The target is a DUF2384 domain-containing protein from Nocardioides, and this sequence may cover just one domain of it.

Target: MHPYFAAIGPFYDEQGAAHWLGNITPRELERRRDRHQVLAMQTLDGTWLFPAWQLTPDGHVLLPLLPALRALAGLDRWLAGAWLINGHPALDGQSPRQALSGGADPKWIATLALQDQNSMVS

Starting design, a 63-residue minibinder: MPRISEERVREVMKEIGLNPDKEEVVKRVVEVFDEEGLEDKISLVKLVIFKVMMQVIAEKAQQ

Modelled complex:
């Protein structure tokens, strides 16, 4: 696996993600994916991948991540994943993932996501 | 022979909703593919575009 992909992972497939989200059904996982309530991306052959780091032991997506996922909903899913794990100048070189885990304000991280999206599209 | 054409980079940028007229981004993506020996795989192209885009944005913020 190329280092660029490895940096976003490791990944669960659909079955693994459904298991760790509390044994939800495939239909419920699809619903959450489509609503951007879980970080997901798709390979060329159509396989859905779910970064493992977002999943908490109690069977949920990391709660502070959710505002950023909503903010990134308009962005390509691989770009959203890349944004979350790459070091960011506004965060003193921490990634948005690291900042959220460290207690950064989820609203501020979501605002940063929207600002960066606007810069990329303009 | 470049490993990816500028036209191909612009096509992927359009597909993912980014501005394909950012010539510096396009040229740097081609350079990264050549320097690192990368193959034209859509997910890899997207990730390199992202990395280059963020570098260019950060450089312009310093001006």
């Amino acid at each position: 696996m190329h280092p660029y992909f490895a940096a976003i992972g490791p990944f669960y497939d659909e079955q693994g993600a459904a298991h760790w989200l509390g044994n939800i059904t495939p239909r419920e996982l699809e619903r959450r994916r489509d609503r951007h309530q879980v970080l997901a991306m798709q390979t060329l052959d159509g396989t859905w991948l779910f970064p493992a780091w977002q999943l908490t032991p109690d069977g949920h997506v990391l709660l502070p991540l959710l505002p950023a996922l909503r903010a990134l909903a308009g962005l390509d899913r691989w770009l959203a994943g890349a944004w979350l794990i790459n070091g960011h100048p506004a965060l003193d070189g921490q990634s948005p993932r690291q900042a959220l885990s460290g207690g950064a304000d989820p609203k501020w991280i979501a605002t940063l996501a929207l600002q960066d999206q606007n810069s990329m599209v303009s | 022979m470049p490993r990816i054409s500028e036209e191909r980079v612009r096509e992927v940028m359009k597909e993912i909703g980014l501005n394909p007229d950012k010539e510096e981004v396009v040229k740097r993506v081609v350079e990264v593919f050549d320097e690192e020996g990368l193959e034209d795989k859509i997910s890899l192209v997207k990730l390199v575009i992202f990395k280059v885009m963020m570098q260019v944005i950060a450089e312009k913020a310093q001006q």

The site spans the target's N-terminal H2, Y4 and F5, a mostly hydrophobic stretch from D76 to W83, and the C-terminal end around M120. The binder lays its third helix across this surface, with the loop after its first helix beside the target's C-terminus.

All structures and outcomes here are computed predictions, untested by experiment. Each variant is made from and compared with the reference, the best design so far. Substitutions are always in the binder.

Q: What do K22S, E36F and M53Y do together?

A: The predicted effect is strongly negative. In the starting design, binder K22 hydrogen-bonds to the backbone of target S119, E36 hydrogen-bonds to target Y4, and M53 rests against target M120. The variant has no reliable placement, so the damage cannot be traced to any one substitution.

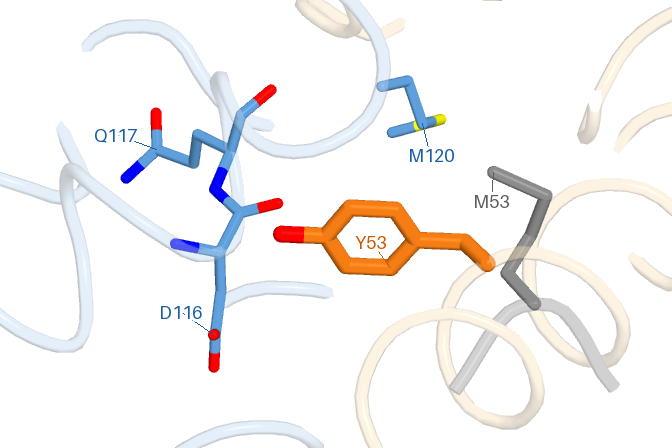
M53Y near target D116, Q117 and M120, with the old side chain gray, the new one orange and target residues blue. These views use one predicted model apiece and draw its polar contacts as dashes; a bond that most other predictions lack is treated as absent in the text.

Q: What happens with S43G, in the third helix?

A: Predicted binding is about the same, and the reference stays. Serine sits against target F5, which glycine hardly reaches. Binder K46 loses its packing against target D76, while binder N19 gains a backbone hydrogen bond to target M120. The serine appears dispensable.

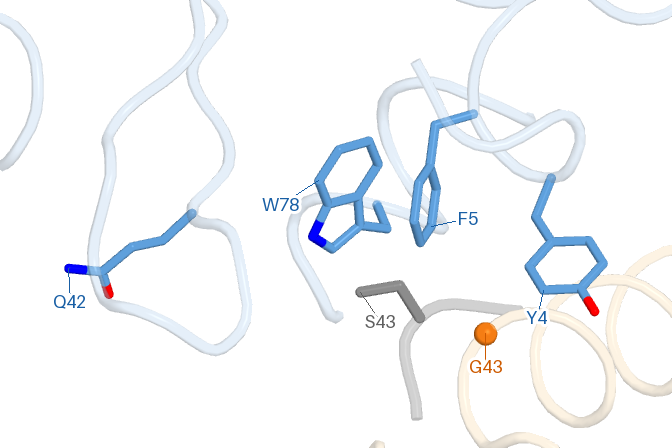
S43G with target Y4, F5, Q42 and W78.

Q: How does the neighboring I42E fare?

A: It is predicted to bind better and becomes the reference. Isoleucine and glutamate both only graze target L44, though binder K22 gains a hydrogen bond to the backbone of target M120. Glutamate may suit a largely exposed position, but its own contacts do not explain the gain.

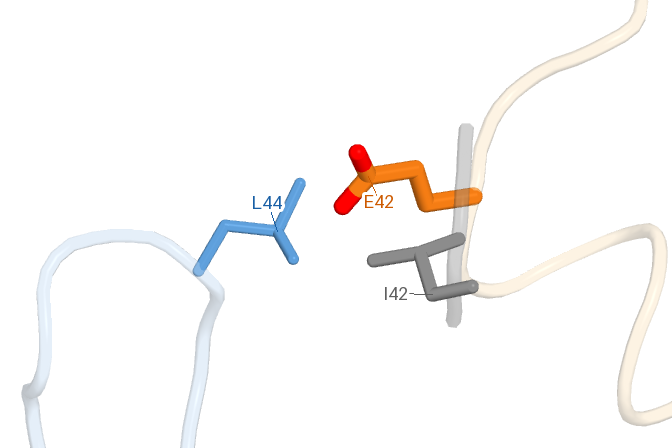
I42E beside target L44.

Q: What about E42R, K46I and F50H?

A: They are predicted to weaken binding greatly. Binder K46 gives up its salt bridge to target D76, R42 forms one instead, and I46 leans on target W78 and L79. H50 keeps the phenylalanine's neighbors and hydrogen-bonds to target N86, while binder K51 loses its bond to that residue. A polar ring may be costly beside target L79, W83 and M120, though it is not tested alone.

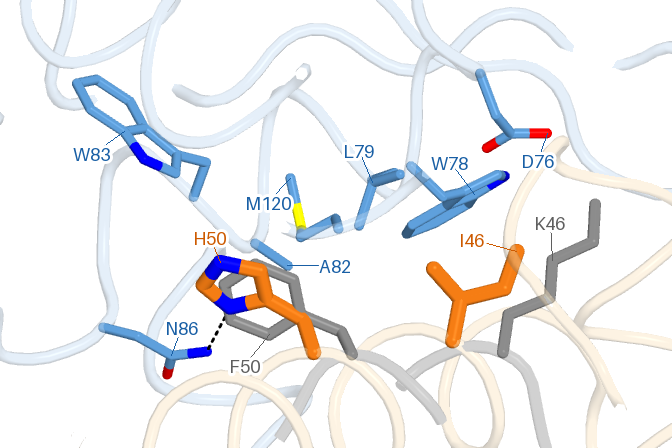
F50H and K46I with target D76, W78, L79, A82, W83, N86 and M120.

Q: What comes of E36Q, L44V and L47Q?

A: The variant is predicted to bind far worse, with no dependable docking arrangement. In the reference, binder E36 only brushes target Y4, but the leucines cover the target's N-terminal patch: L44 meets H2 and Y4, and L47 meets Y4, F5 and I8. Shortening one and making the other polar plausibly erodes that hydrophobic cover.

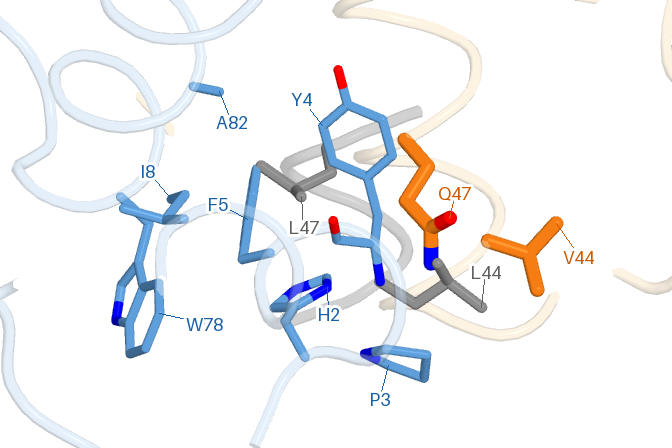
L47Q and L44V with target H2, P3, Y4, F5, I8, W78 and A82.

Q: What does M53F do alone?

A: Its predicted effect is strongly negative. Binder M53 lies against target M120, and with phenylalanine there the complex cannot be modelled with confidence. A rigid ring may fit these particular surroundings less readily than flexible methionine, but there are no new contacts to check.

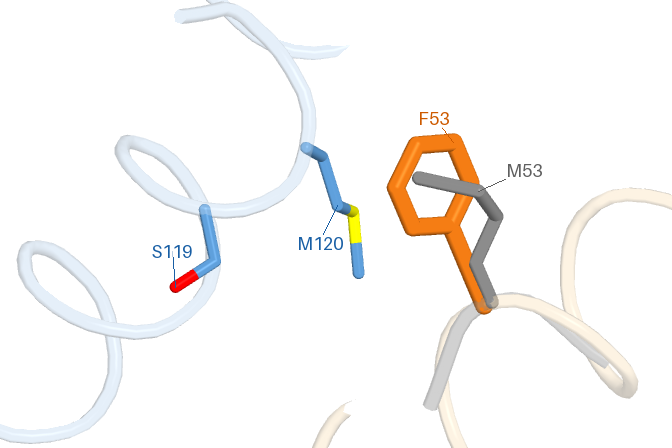
M53F beside target S119 and M120.

Q: And L18V, in the loop after the first helix?

A: This is predicted to weaken binding sharply. Leucine reaches target M120 and V121, the shorter valine only M120. Binder N19 gains a backbone hydrogen bond to target M120 as K22 loses its own. Binder M54 picks up target W83, while V48 and F50 lose target Y4 and N86, respectively. The effect seems to spread well beyond the loop.

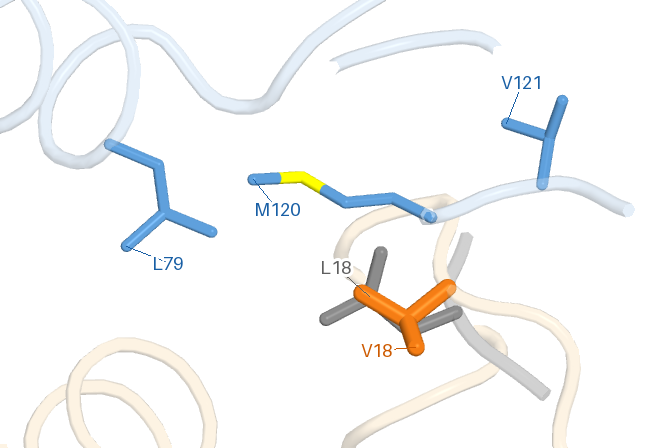
L18V with target L79, M120 and V121.

Q: How do S43T, F50Y and K51Q work out?

A: The variant is predicted to bind worse. T43 adds target W78 to the serine's contact with F5, Y50 keeps the phenylalanine's partners, and Q51, like lysine, touches target Y4 and hydrogen-bonds to N86. These contacts offer no clear cause, although tyrosine's hydroxyl could be awkward in a mostly nonpolar setting.

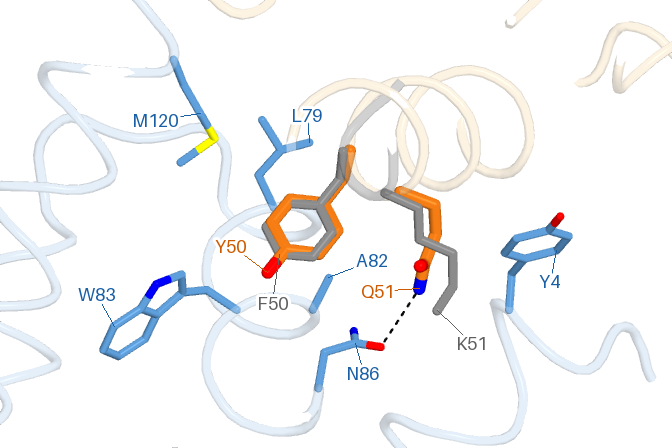
F50Y and K51Q with target Y4, L79, A82, W83, N86 and M120.

Q: What if L18V, K41I and M53F are combined?

A: The predicted effect is positive, and all three join I42E in the new reference. V18 again touches only target M120, while F53 reaches target S119 as well as M120. Binder K22 now lies against M120 instead of hydrogen-bonding to it, N19 bonds to its backbone, and A58 meets target P89. Position 41 makes no lasting contact before or after.

L18V and M53F were each strongly unfavorable alone. The smaller valine may make room for the ring, or I41 may alter the binder itself; these variants cannot tell which.

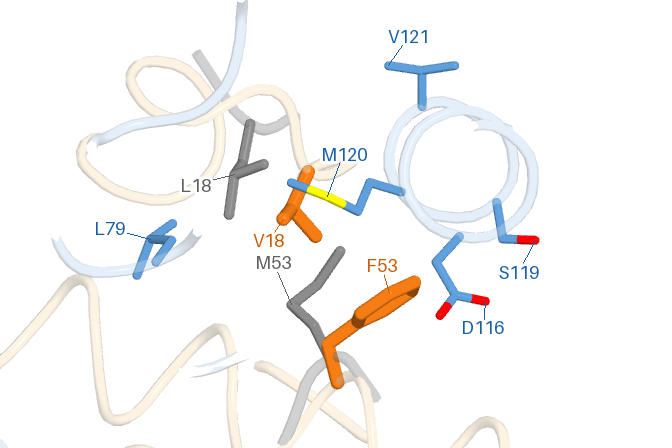
M53F and L18V with target L79, D116, S119, M120 and V121.

Q: What follows from V18Q, S43N and F53N?

A: Binding is predicted to be much weaker, and no trustworthy placement emerges. Binder V18 and F53 both contact target M120 in the reference, and S43 touches target F5. Polar amides are probably poor partners for these nonpolar side chains, though their separate effects are unknown.

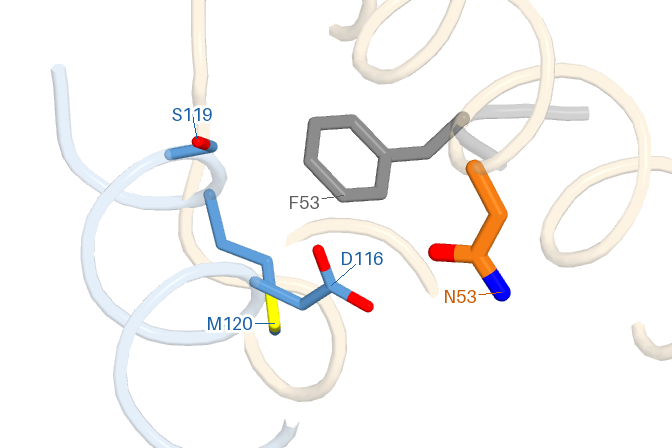
F53N, laid onto the earlier design's pose, with target D116, S119 and M120.

Q: What is the effect of I16N, G17A and V48L?

A: The predicted effect is large and negative. Binder I16, in the first helix, rests on target L79, whereas asparagine finds no stable partner. A17 skims target M120 and V121 as glycine did, and L48 keeps valine's contact with target Y4. Binder L47 also loses target W78. Lost hydrophobic packing is a likely cause, and alanine could strain the loop too.

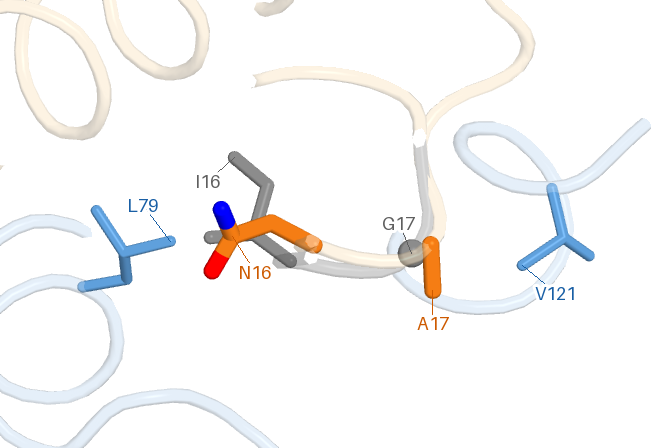
I16N and G17A with target L79 and V121.

Q: How does the binder's L44H compare?

A: It is predicted to bind far worse. Leucine spans target H2, Y4 and F5; histidine keeps H2 and F5 but misses Y4, and binder L47 slips off target W78. A flat, polar ring apparently fills this aromatic patch less well than a nonpolar chain.

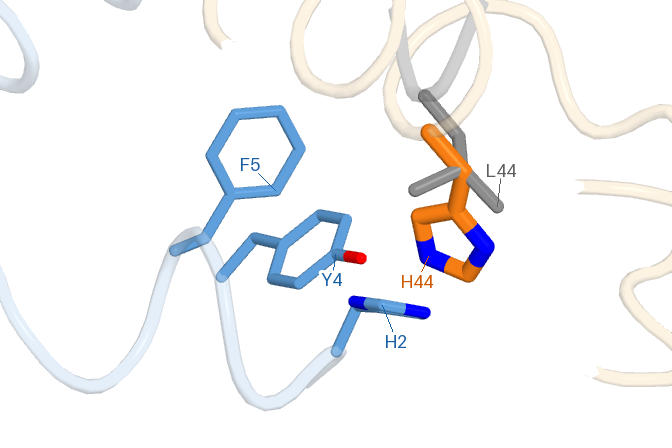
L44H with target H2, Y4 and F5.

Q: What does V18K do?

A: Lysine is predicted to weaken binding severely, leaving the binder's placement uncertain. Valine sits against target M120, and a long, charged side chain is probably hard to accommodate beside that methionine.

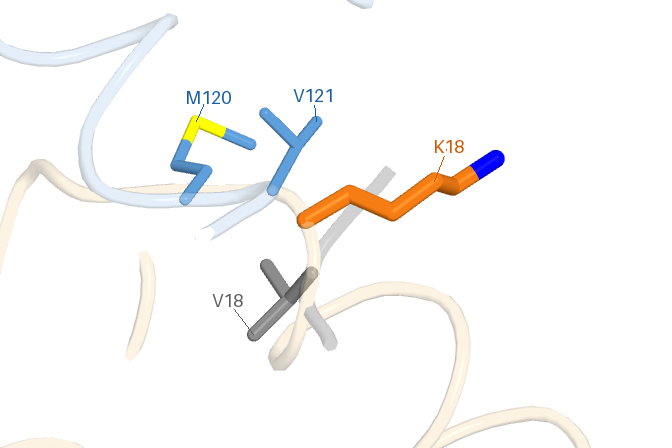
V18K, laid onto the earlier design's pose, with target M120 and V121.

Q: What about I16M, L47P and K51I?

A: Together they have a strongly negative predicted effect, with no convincing complex. In the reference, binder I16 touches target L79, K51 touches target Y4, and L47 bridges target Y4, F5, W78 and L79. Proline is the natural suspect, since it removes that bridge and disrupts helical hydrogen bonding, but it is not isolated here.

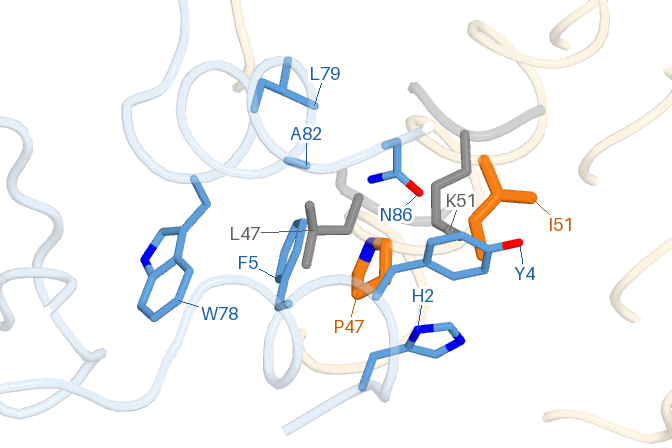
L47P and K51I with target H2, Y4, F5, W78, L79, A82 and N86.

Q: What happens with F53W?

A: The variant is predicted to bind much worse. Tryptophan keeps target S119 and M120 and adds D116, and binder G17 gains a backbone hydrogen bond to target V121. However, binder M54 loses D116, and K22 loses both its hydrogen bond to S119 and its packing against M120. The larger ring may crowd out its neighbors.

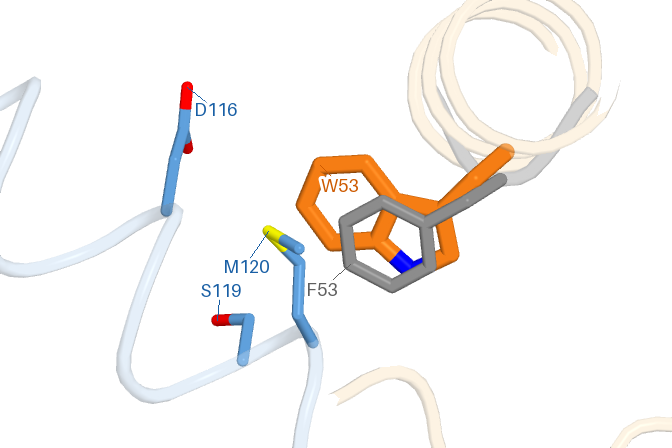
F53W with target D116, S119 and M120.

Q: How do I16F, K22Y and S43V fare?

A: They are predicted to weaken binding considerably. F16 adds target D76 to isoleucine's contact with L79, and V43 reaches target W78 as well as F5. But Y22 keeps neither of lysine's contacts with target S119 and M120, and binder L44 loses target F5. Those losses may outweigh the added packing.

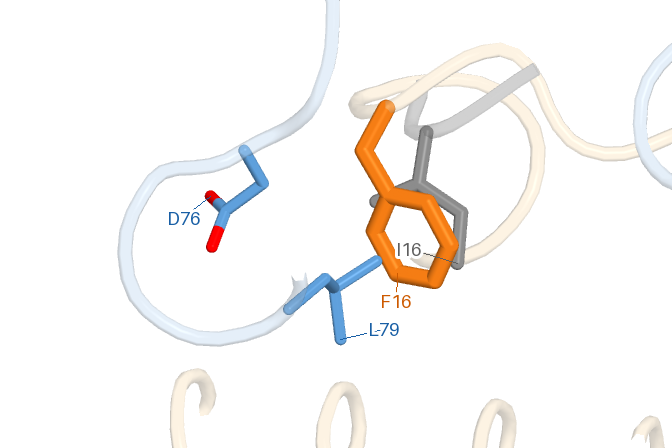
I16F with target D76 and L79.

Q: What does I57M do, late in the third helix?

A: It is predicted to strengthen binding and is carried into the reference. Both side chains make only glancing contact with target S119, so the contacts leave the gain unexplained. Methionine generally favors helices more than isoleucine does, which could contribute.

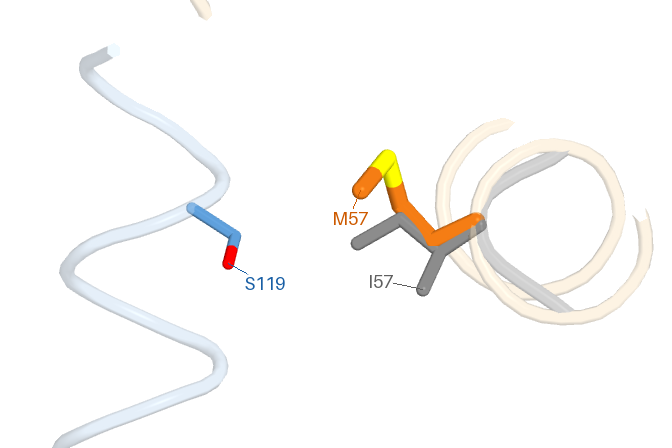
I57M beside target S119.

Q: What is the result of the binder's L44M?

A: The predicted effect is roughly neutral, and leucine stays. Methionine covers the same target H2, Y4 and F5, and binder N19 gains some packing against target S122. A nonpolar side chain of similar size seems to serve equally well.

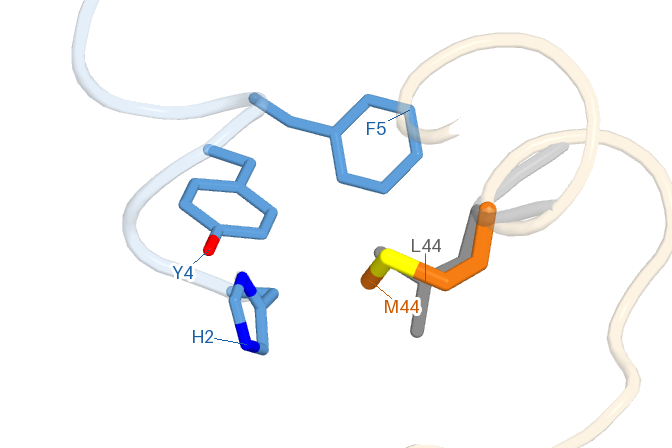
L44M with target H2, Y4 and F5.

The best design carries L18V, K41I, I42E, M53F and I57M. It is predicted to bind far better than the start, and its interface is modelled with confidence.

Final design: MPRISEERVREVMKEIGVNPDKEEVVKRVVEVFDEEGLEDIESLVKLVIFKVFMQVMAEKAQQ

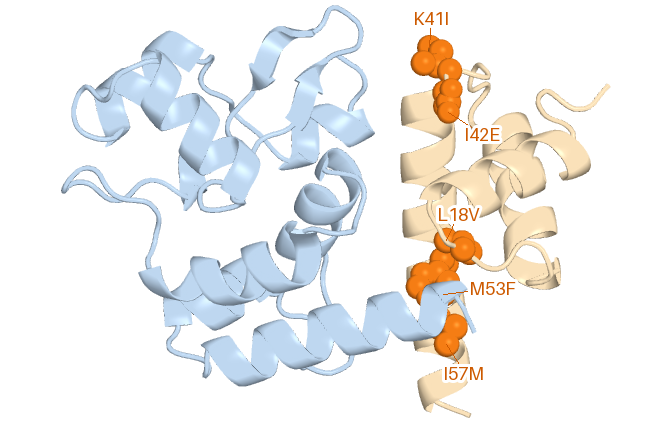
The final complex, target pale blue and binder pale orange, with side chains that differ from the start as orange spheres.

So what does this target want? The predictions favor hydrophobic cover from the binder's third helix: leucine or methionine at 44 over target H2, Y4 and F5, leucine at 47 linking Y4 and F5 to W78 and L79, and phenylalanine at 50 against L79, A82, W83 and M120. Binder I16 adds support at target L79. The evidence for positions 16, 47 and 50 comes only from combined substitutions.

Around target M120, the predictions favor valine at 18 and phenylalanine at 53, introduced together with I41. The best design also keeps binder N19 and K22 hydrogen-bonded to the target's C-terminal backbone, E36 bonded to target Y4, and K46 paired with target D76. At the edges, glutamate at 42 and methionine at 57 are predicted to help despite making little contact.

The predictions argue against lysine at 18, histidine at 44, tryptophan at 53 and, less directly, polar residues or proline at the other hydrophobic positions. Extra contacts alone are a poor guide, and a substitution is best judged alongside its neighbors.